Researcher: A tryptophan on one of the target's helices is the landmark of this site, touched by both the first and last helices of the binder. The target is an SRPBCC domain-containing protein from Gulosibacter sediminis, and the starting design is a 67-residue minibinder.

Target sequence: MPLLRSEATNTALRLSWSIGASADAVWTCLTNSPHLRLWLGDLADGSLAEGETFAIDHGDGDGYQCCSAVELYDAPRALTYSWTFPDEHRTLVAWTLTPRSSDTVLDLNHTGLDELVRSYFSGWMTHLTFLEGAAVDAPIPSQMFWPLHDTFARLNG

Starting binder: LDFLTEEEQKYLFKPNDDVSKLPDEEVKRRVKLLKRRILPGIVPLTEEEFEKIIERIMERYKKYKAA

Predicted starting complex, target first:
Amino acid sequence: MPLLRSEATNTALRLSWSIGASADAVWTCLTNSPHLRLWLGDLADGSLAEGETFAIDHGDGDGYQCCSAVELYDAPRALTYSWTFPDEHRTLVAWTLTPRSSDTVLDLNHTGLDELVRSYFSGWMTHLTFLEGAAVDAPIPSQMFWPLHDTFARLNG
Amino acid sequence: LDFLTEEEQKYLFKPNDDVSKLPDEEVKRRVKLLKRRILPGIVPLTEEEFEKIIERIMERYKKYKAA
Repeated sequence: MPLLRSEATNTALRLSWSIGASADAVWTCLTNSPHLRLWLGDLADGSLAEGETFAIDHGDGDGYQCCSAVELYDAPRALTYSWTFPDEHRTLVAWTLTPRSSDTVLDLNHTGLDELVRSYFSGWMTHLTFLEGAAVDAPIPSQMFWPLHDTFARLNG
Repeated sequence: LDFLTEEEQKYLFKPNDDVSKLPDEEVKRRVKLLKRRILPGIVPLTEEEFEKIIERIMERYKKYKAA
């Protein structure tokens, strides 16, 4: 079962996801610009590397961007960066990869969310579905985002 | 014609060019494989209930693709 853990506190979300790919393949999805476009968005500015800042475009190309500063870059095991959308306070996204014999466990810990927790839960479930598709060379079209999001929102609510 | 909500209009995940031209049947196949891995861990479903969820997802996907 790919979803191993799903926890929401008053301030944080924690998801653990089993992906049938190598840690290097999952790391590439987390960090490589062409792969980011398959599951998260377009790397519109900066670079996703140790000590750098970057921005991911989540909009229709008009710059609805999430701005990030990389705080930990330990390839291919751990990646932590800040996460700031317009009109939201700064939060922290931490990824951890644990390789196993036939899969990789991807841990997401999104902290500092406070009142944002409920709005982010279905979003991450949806983005990680796209990430799994990308990591196993079966990506799905971006127009599937809201159909999948609505399904997760209804099942979790 | 179903319009996107205001939230959906603000958060548009960009088209990924490599997959934008996949036939709907291939998209459905991929979504079914991914959802069979995830949904049973969230809620118990019969095969009939699972297929209804997939058909609803595909119906909305076609509307978003056409908009």

Modeller: That tryptophan is the target's W146. The binder also lays a loop carrying Y11 and F13 against the target's H58 and nearby aromatic residues, while its third and fourth helices cover a largely nonpolar surface. All structures and outcomes here are predicted rather than measured, and real binding may differ.

Researcher: Call the best design so far the parent, with every edit made to that binder. Is the K35R+I42M+R60Q variant a poorer binder than the parent?

Modeller: Yes, it is predicted to be far poorer. In the parent's third helix, K35 lies against the target's L148 and F152, and I42 against L3, M125 and F152. The binder's R60 forms a salt bridge with the target's D150. The variant cannot be placed with confidence, so its contacts are unknown. Glutamine lacks the charge for that bridge, but any of the edits could be responsible.

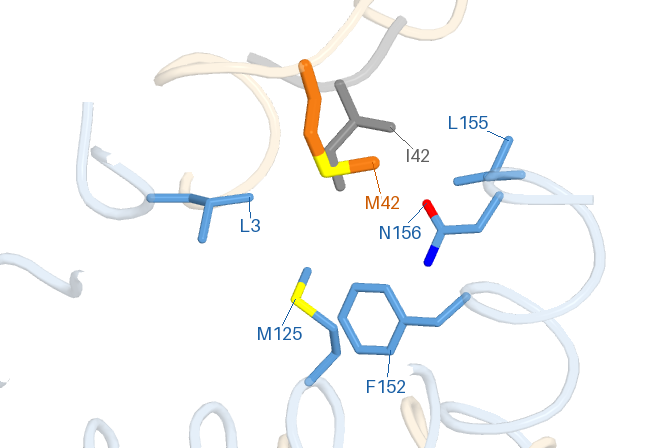
I42M near the target's L3, M125 and F152, with the old side chain in gray, the new one in orange and target residues in blue. The close-ups each come from a single predicted structure, whose polar contacts are dashed; the text follows the consensus of the predictions, so the two can differ.

Researcher: Does L12Y bring about stronger binding than the parent's?

Modeller: Yes, stronger binding is predicted, and L12Y is carried forward. The leucine in this loop holds the target's H58 through a hydrogen bond between backbones. Tyrosine keeps that bond and also rests against the target's D60, so its broad ring probably adds useful surface. Farther off, the binder's V43 gains contact with the target's L155.

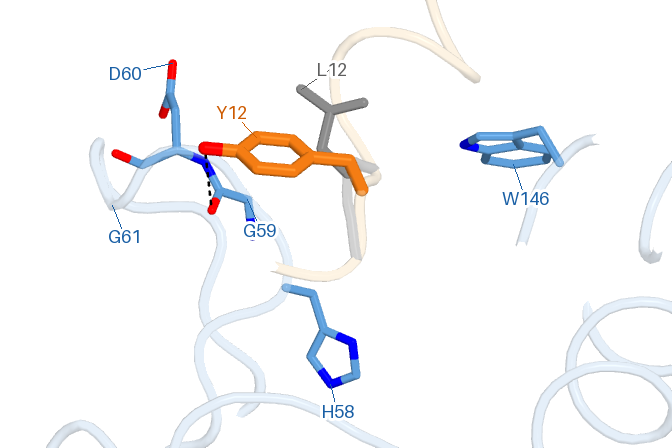
L12Y with the target's H58, G59 and D60.

Researcher: How's binding affected by P15L?

Modeller: Very negatively, in the prediction. The parent's P15 sits in the same loop, against the target's Q143, and no reliable arrangement emerges with leucine. Proline restricts the backbone, so removing it may loosen the loop in this parent.

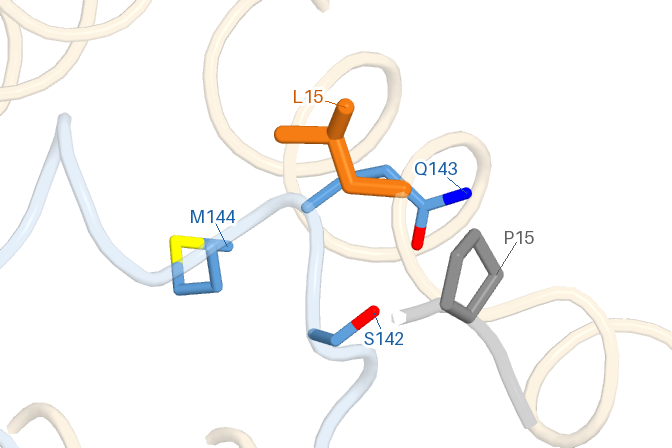
P15L overlaid on the parent's pose, near the target's S142, Q143 and M144.

Researcher: Is P15E bad news for binding?

Modeller: Yes, it is expected to be very bad news. The proline that meets the target's Q143 gives way to a flexible, negatively charged residue, and the binder's placement becomes uncertain. Since leucine also does badly here, charge alone is an unlikely explanation.

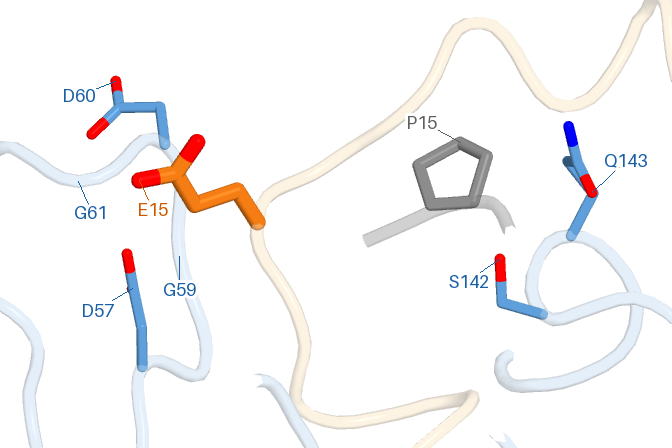
P15E overlaid on the parent's pose, with the target's D57, D60 and Q143.

Researcher: Would L4F+R56L+Y61V outcompete the parent for the target?

Modeller: No, it is predicted to lose by a wide margin. The parent's L4, near the start of the chain, touches the target's W146. In the fourth helix, R56 sits near the target's similarly charged R154, and Y61 covers P141, Q143 and M144. The variant has no trustworthy pose. Removing a repulsion ought to help, while valine cannot span what tyrosine does, but these effects are not separated.

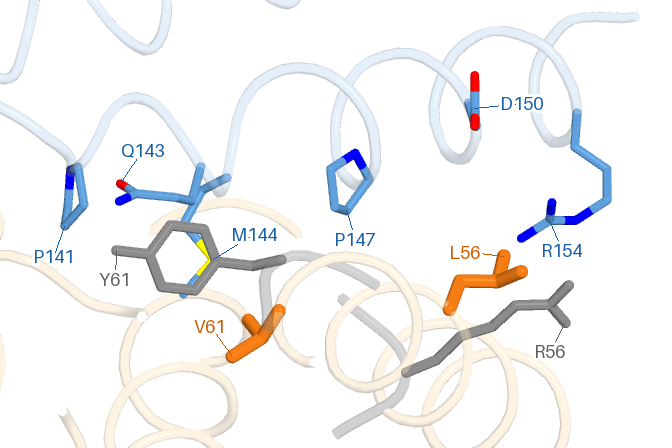
Y61V and R56L with the target's P141, Q143, M144 and R154.

Researcher: What is the net effect on binding of D2Y?

Modeller: A large computed loss. The binder's D2 lies in its opening loop and has no stable contact with the target, yet with tyrosine the complex is no longer confidently modelled. The contacts don't explain this.

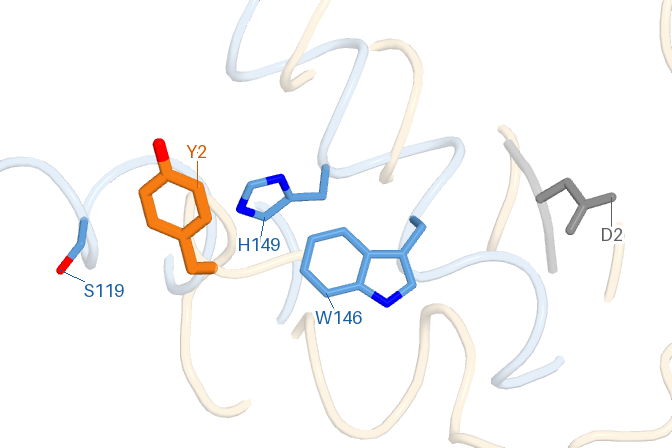
D2Y overlaid on the parent's pose, with the target's S119, W146 and H149.

Researcher: Is the R30I variant a poorer binder than the parent?

Modeller: Yes, much poorer by prediction. From the third helix, R30 lies along the target's A138 and I140 and hydrogen bonds to the backbone of P139. Isoleucine is shorter and its side chain cannot donate that bond, which may be why no dependable pose appears.

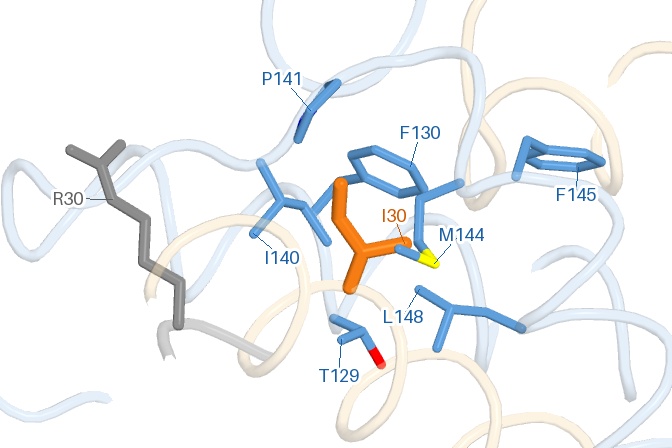
R30I overlaid on the parent's pose, near the target's I140, P141 and M144.

Researcher: Does F13Y+L34Q+R37E bring about stronger binding?

Modeller: No, modelled binding weakens sharply. The parent's F13 nestles among the target's L38, W39, L40 and F130. In the third helix, L34 meets the target's T129, E132, G133 and I140, and the binder's R37 forms a salt bridge with that same E132. The variant's placement is unresolved. It adds polarity at nonpolar contacts and swaps in a charge that should repel E132, and any of these changes could hurt.

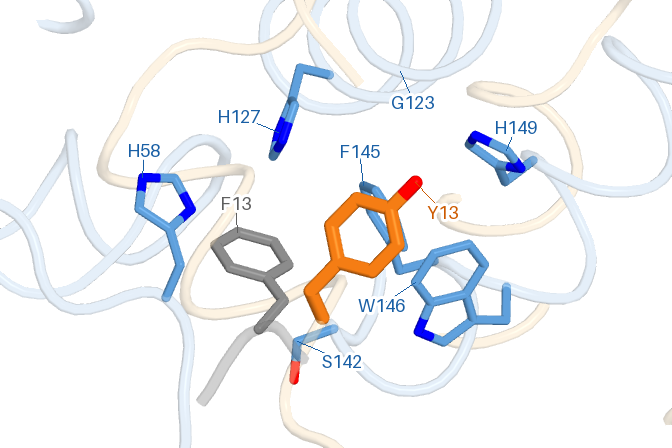
F13Y overlaid on the parent's pose, with the target's H58, H127 and F145.

Researcher: How's binding affected by P15K?

Modeller: Negatively, according to the prediction, though less severely than by leucine or glutamate. Lysine gives up proline's contact with the target's Q143 and finds no lasting partner. The binder shifts, and its Y11 loses the target's H58 and Y64. This again suggests that proline helps position the loop in this parent.

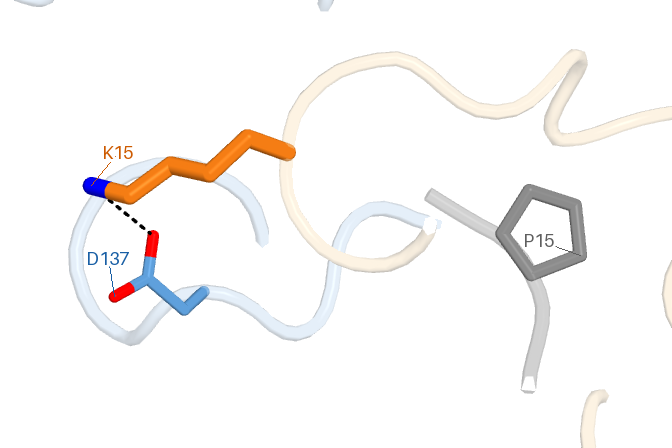
P15K with the target's D137, the parent overlaid on the variant's pose.

Researcher: Is Y12W bad news for binding?

Modeller: Yes, predicted binding falls a long way. The parent's Y12 makes the backbone bond to the target's H58 and leans on D60, whereas the tryptophan variant has no convincing placement. Since leucine is accommodated and tyrosine does better, the double ring may simply be too bulky.

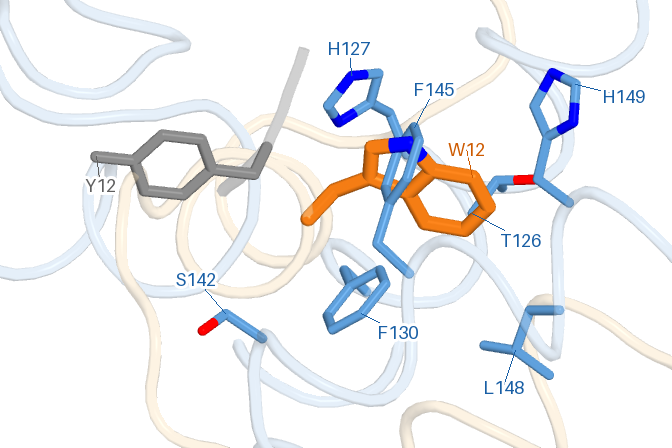
Y12W overlaid on the parent's pose, with the target's H127, F130 and F145.

Researcher: Would K14A outcompete the parent?

Modeller: No, it is expected to lose heavily. The loop residue K14 only grazes the target's R37, D42 and S142, and alanine makes no consistent contact. The pose moves, and the binder's Y11 again parts from the target's H58 and Y64. Lysine may support the loop indirectly, as its own contacts seem too slight to explain the loss.

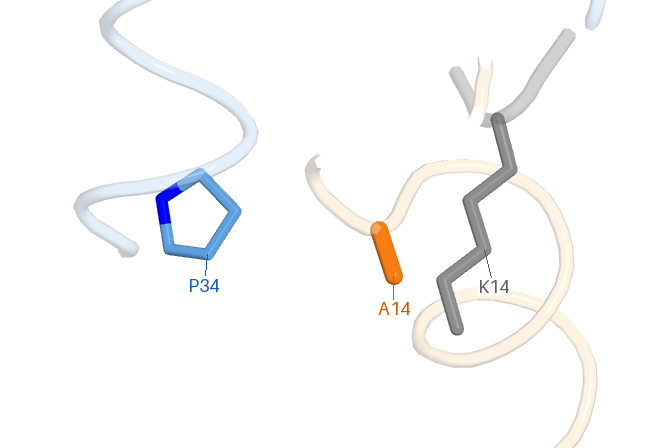
K14A with the target's P34, the parent overlaid on the variant's pose.

Researcher: What is the net effect of F13D+V43F+R56I?

Modeller: A large net loss in predicted binding. In the parent, F13 occupies the patch around the target's W39, L40 and F130, V43 reaches from a loop to L155, and R56 is close to R154. The variant's contacts cannot be read reliably. Burying aspartate in a nonpolar patch should be costly, but the other edits may contribute.

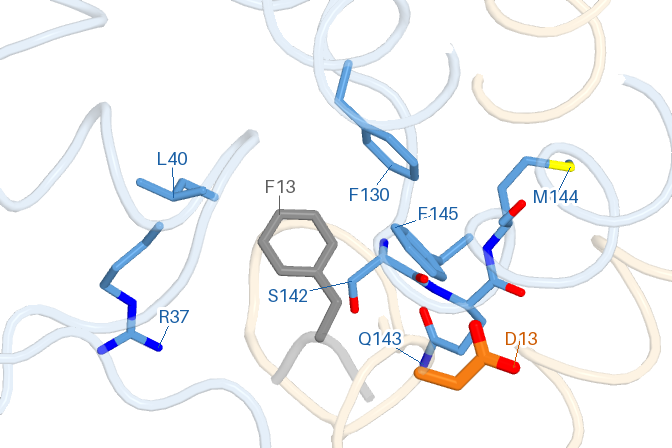
F13D overlaid on the parent's pose, near the target's L40, F130 and F145.

Researcher: Is the R30F variant a poorer binder than the parent?

Modeller: Yes, it is modelled as far poorer, with no secure pose. Phenylalanine offers bulk for the target's A138 and I140 but, like isoleucine, no side-chain hydrogen bond to P139. Both results suggest that arginine's reach and polar tip matter here.

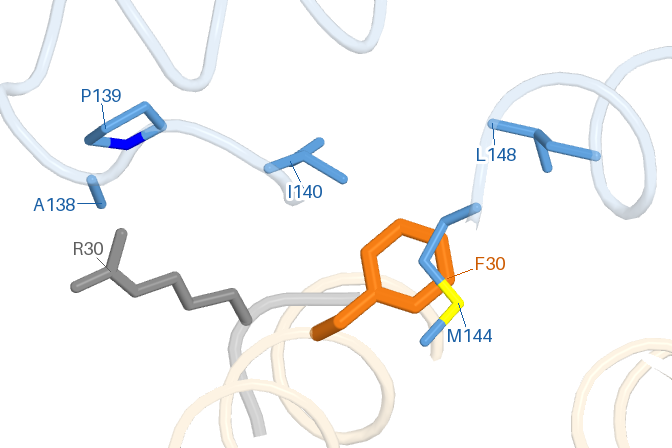
R30F with the target's A138, P139 and I140.

Researcher: Does L22I bring about stronger binding?

Modeller: No, computed binding weakens greatly. At this loop position, leucine and isoleucine both just brush the target's P139, yet the binder's Y11 loses the target's H58 and Y64. Branching closer to the backbone might disturb the binder's own packing, but the local contacts give no explanation.

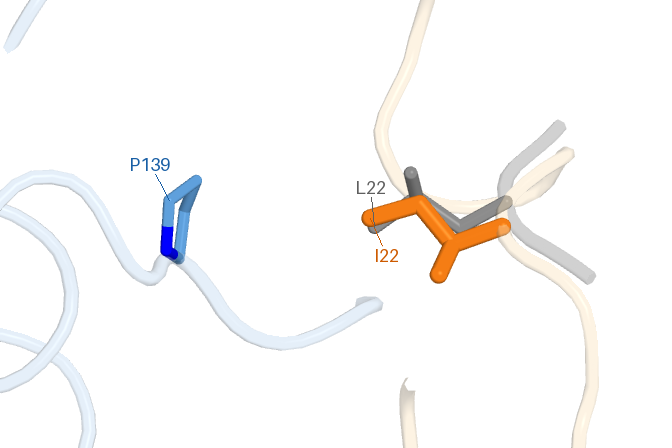
L22I beside the target's P139.

Researcher: How's binding affected by Q9R+P15L+K35L?

Modeller: Very positively, in the prediction, and this variant becomes the parent. In the first helix, Q9 has no regular partner, while R9 lightly touches the target's W146. L15 trades proline's contact with the target's Q143 for P141 and S142. L35 covers the target's L148 and F152, where the outgoing parent's lysine meets only L148, and leucine is a natural match for that nonpolar pair. The binder's I38 and I53 also gain the target's P2 and L155, respectively, although Y11 loses hydrogen bonds to the target's H127 and W146, and F13 loses its bond to S142.

No single edit can take the credit. P15L alone does very badly, so its companions either change its effect or outweigh it.

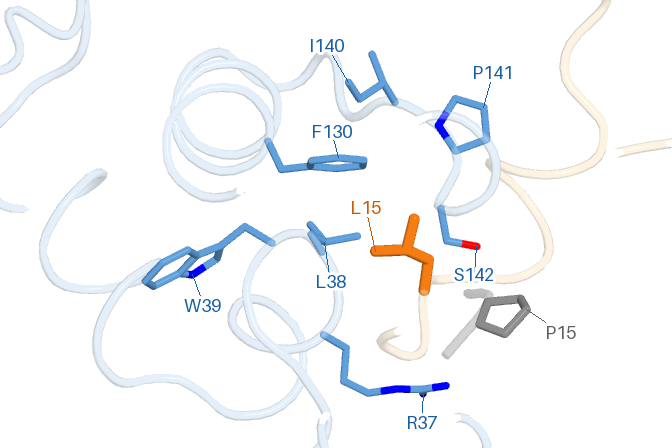
P15L with the target's L38, P141 and S142.

Researcher: Is Y61L bad news for binding?

Modeller: Yes, a large drop is predicted. The parent's Y61 spans the target's P141, Q143 and M144, while leucine meets M144 and P147. The binder settles differently, with its L4 leaving the target's W146 and its F13 moving from W39 and L40 to P141. New contacts with the target's V136 and A138 do not appear to compensate. The tyrosine probably helps hold the whole binder in register.

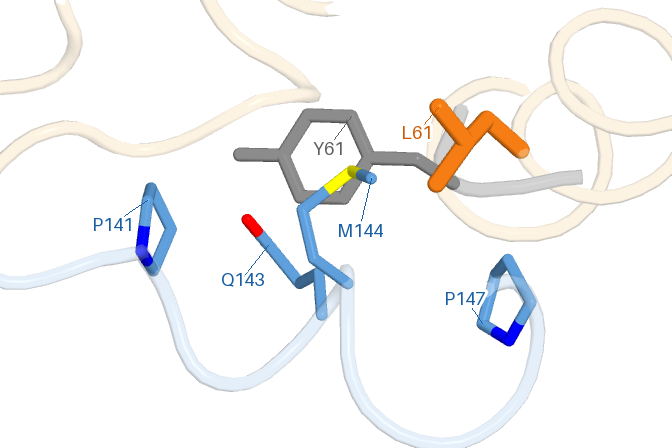
Y61L with the target's P141, Q143, M144 and P147.

Researcher: Would D2Y+D17N+V19A outcompete the parent?

Modeller: Plausibly not; they are predicted to be evenly matched, so the parent stays. D2 only skims the target's D150, whereas Y2 rests on S119. In the second helix, N17 reaches the target's L38, where D17 has no firm contact, and A19 keeps valine's contacts with P139, I140 and P141. The binder's L1 also gains the target's W146. Added contacts therefore need not improve a design. D2Y, so damaging alone in an earlier parent, is tolerated in this setting.

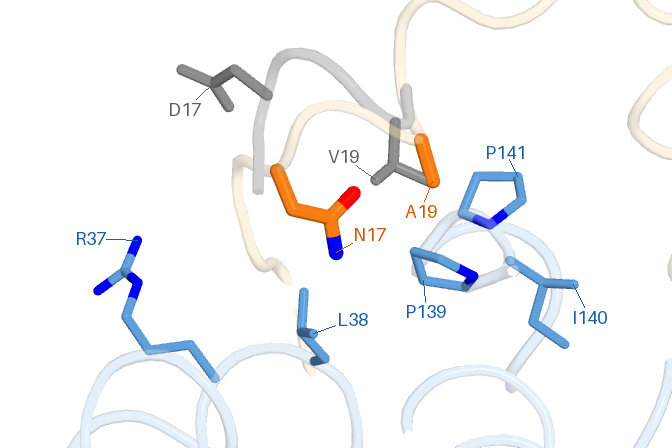
V19A and D17N with the target's L38, P139, I140 and P141.

Researcher: Which design is best overall?

Modeller: The one carrying Q9R+L12Y+P15L+K35L. It is predicted to bind far better than the starting design, and its interface is modelled with confidence.

Final binder: LDFLTEEERKYYFKLNDDVSKLPDEEVKRRVKLLLRRILPGIVPLTEEEFEKIIERIMERYKKYKAA

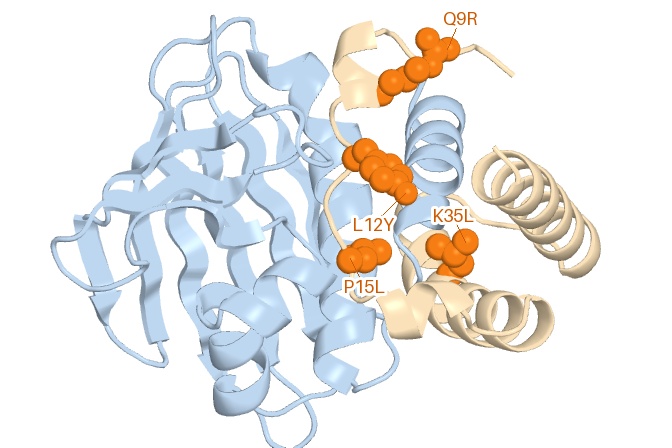
The whole final complex, with the target in pale blue, the binder in pale orange and side chains that differ from the start as orange spheres.

Researcher: What does this target want from a binder?

Modeller: The predictions favor an aromatic binder loop, with Y11 against the target's Y64, F85 and W146, tyrosine at position 12, and F13 among the target's W39, L40, F130 and F145. The binder's L4, E8 and Y64 help surround W146. They also favor an aliphatic face on the third helix, where L34 meets the target's I140 and L35, I38 and I42 gather around F152, though none of these is tested alone.

Single edits support arginine at binder position 30, bonded to the target's P139 backbone, and tyrosine at 61, spanning the target's P141, Q143 and M144. Salt bridges from the binder's R37 and R60 to the target's E132 and D150 persist, but evidence for their value comes only from combined edits.

The predictions argue against nonpolar replacements for the binder's R30, a smaller residue at 61, tryptophan at 12 and, less certainly, added polarity at 13. Even changes with little direct contact, such as K14A and L22I, can be costly, and leucine at 15 is favored only in the company of Q9R+K35L.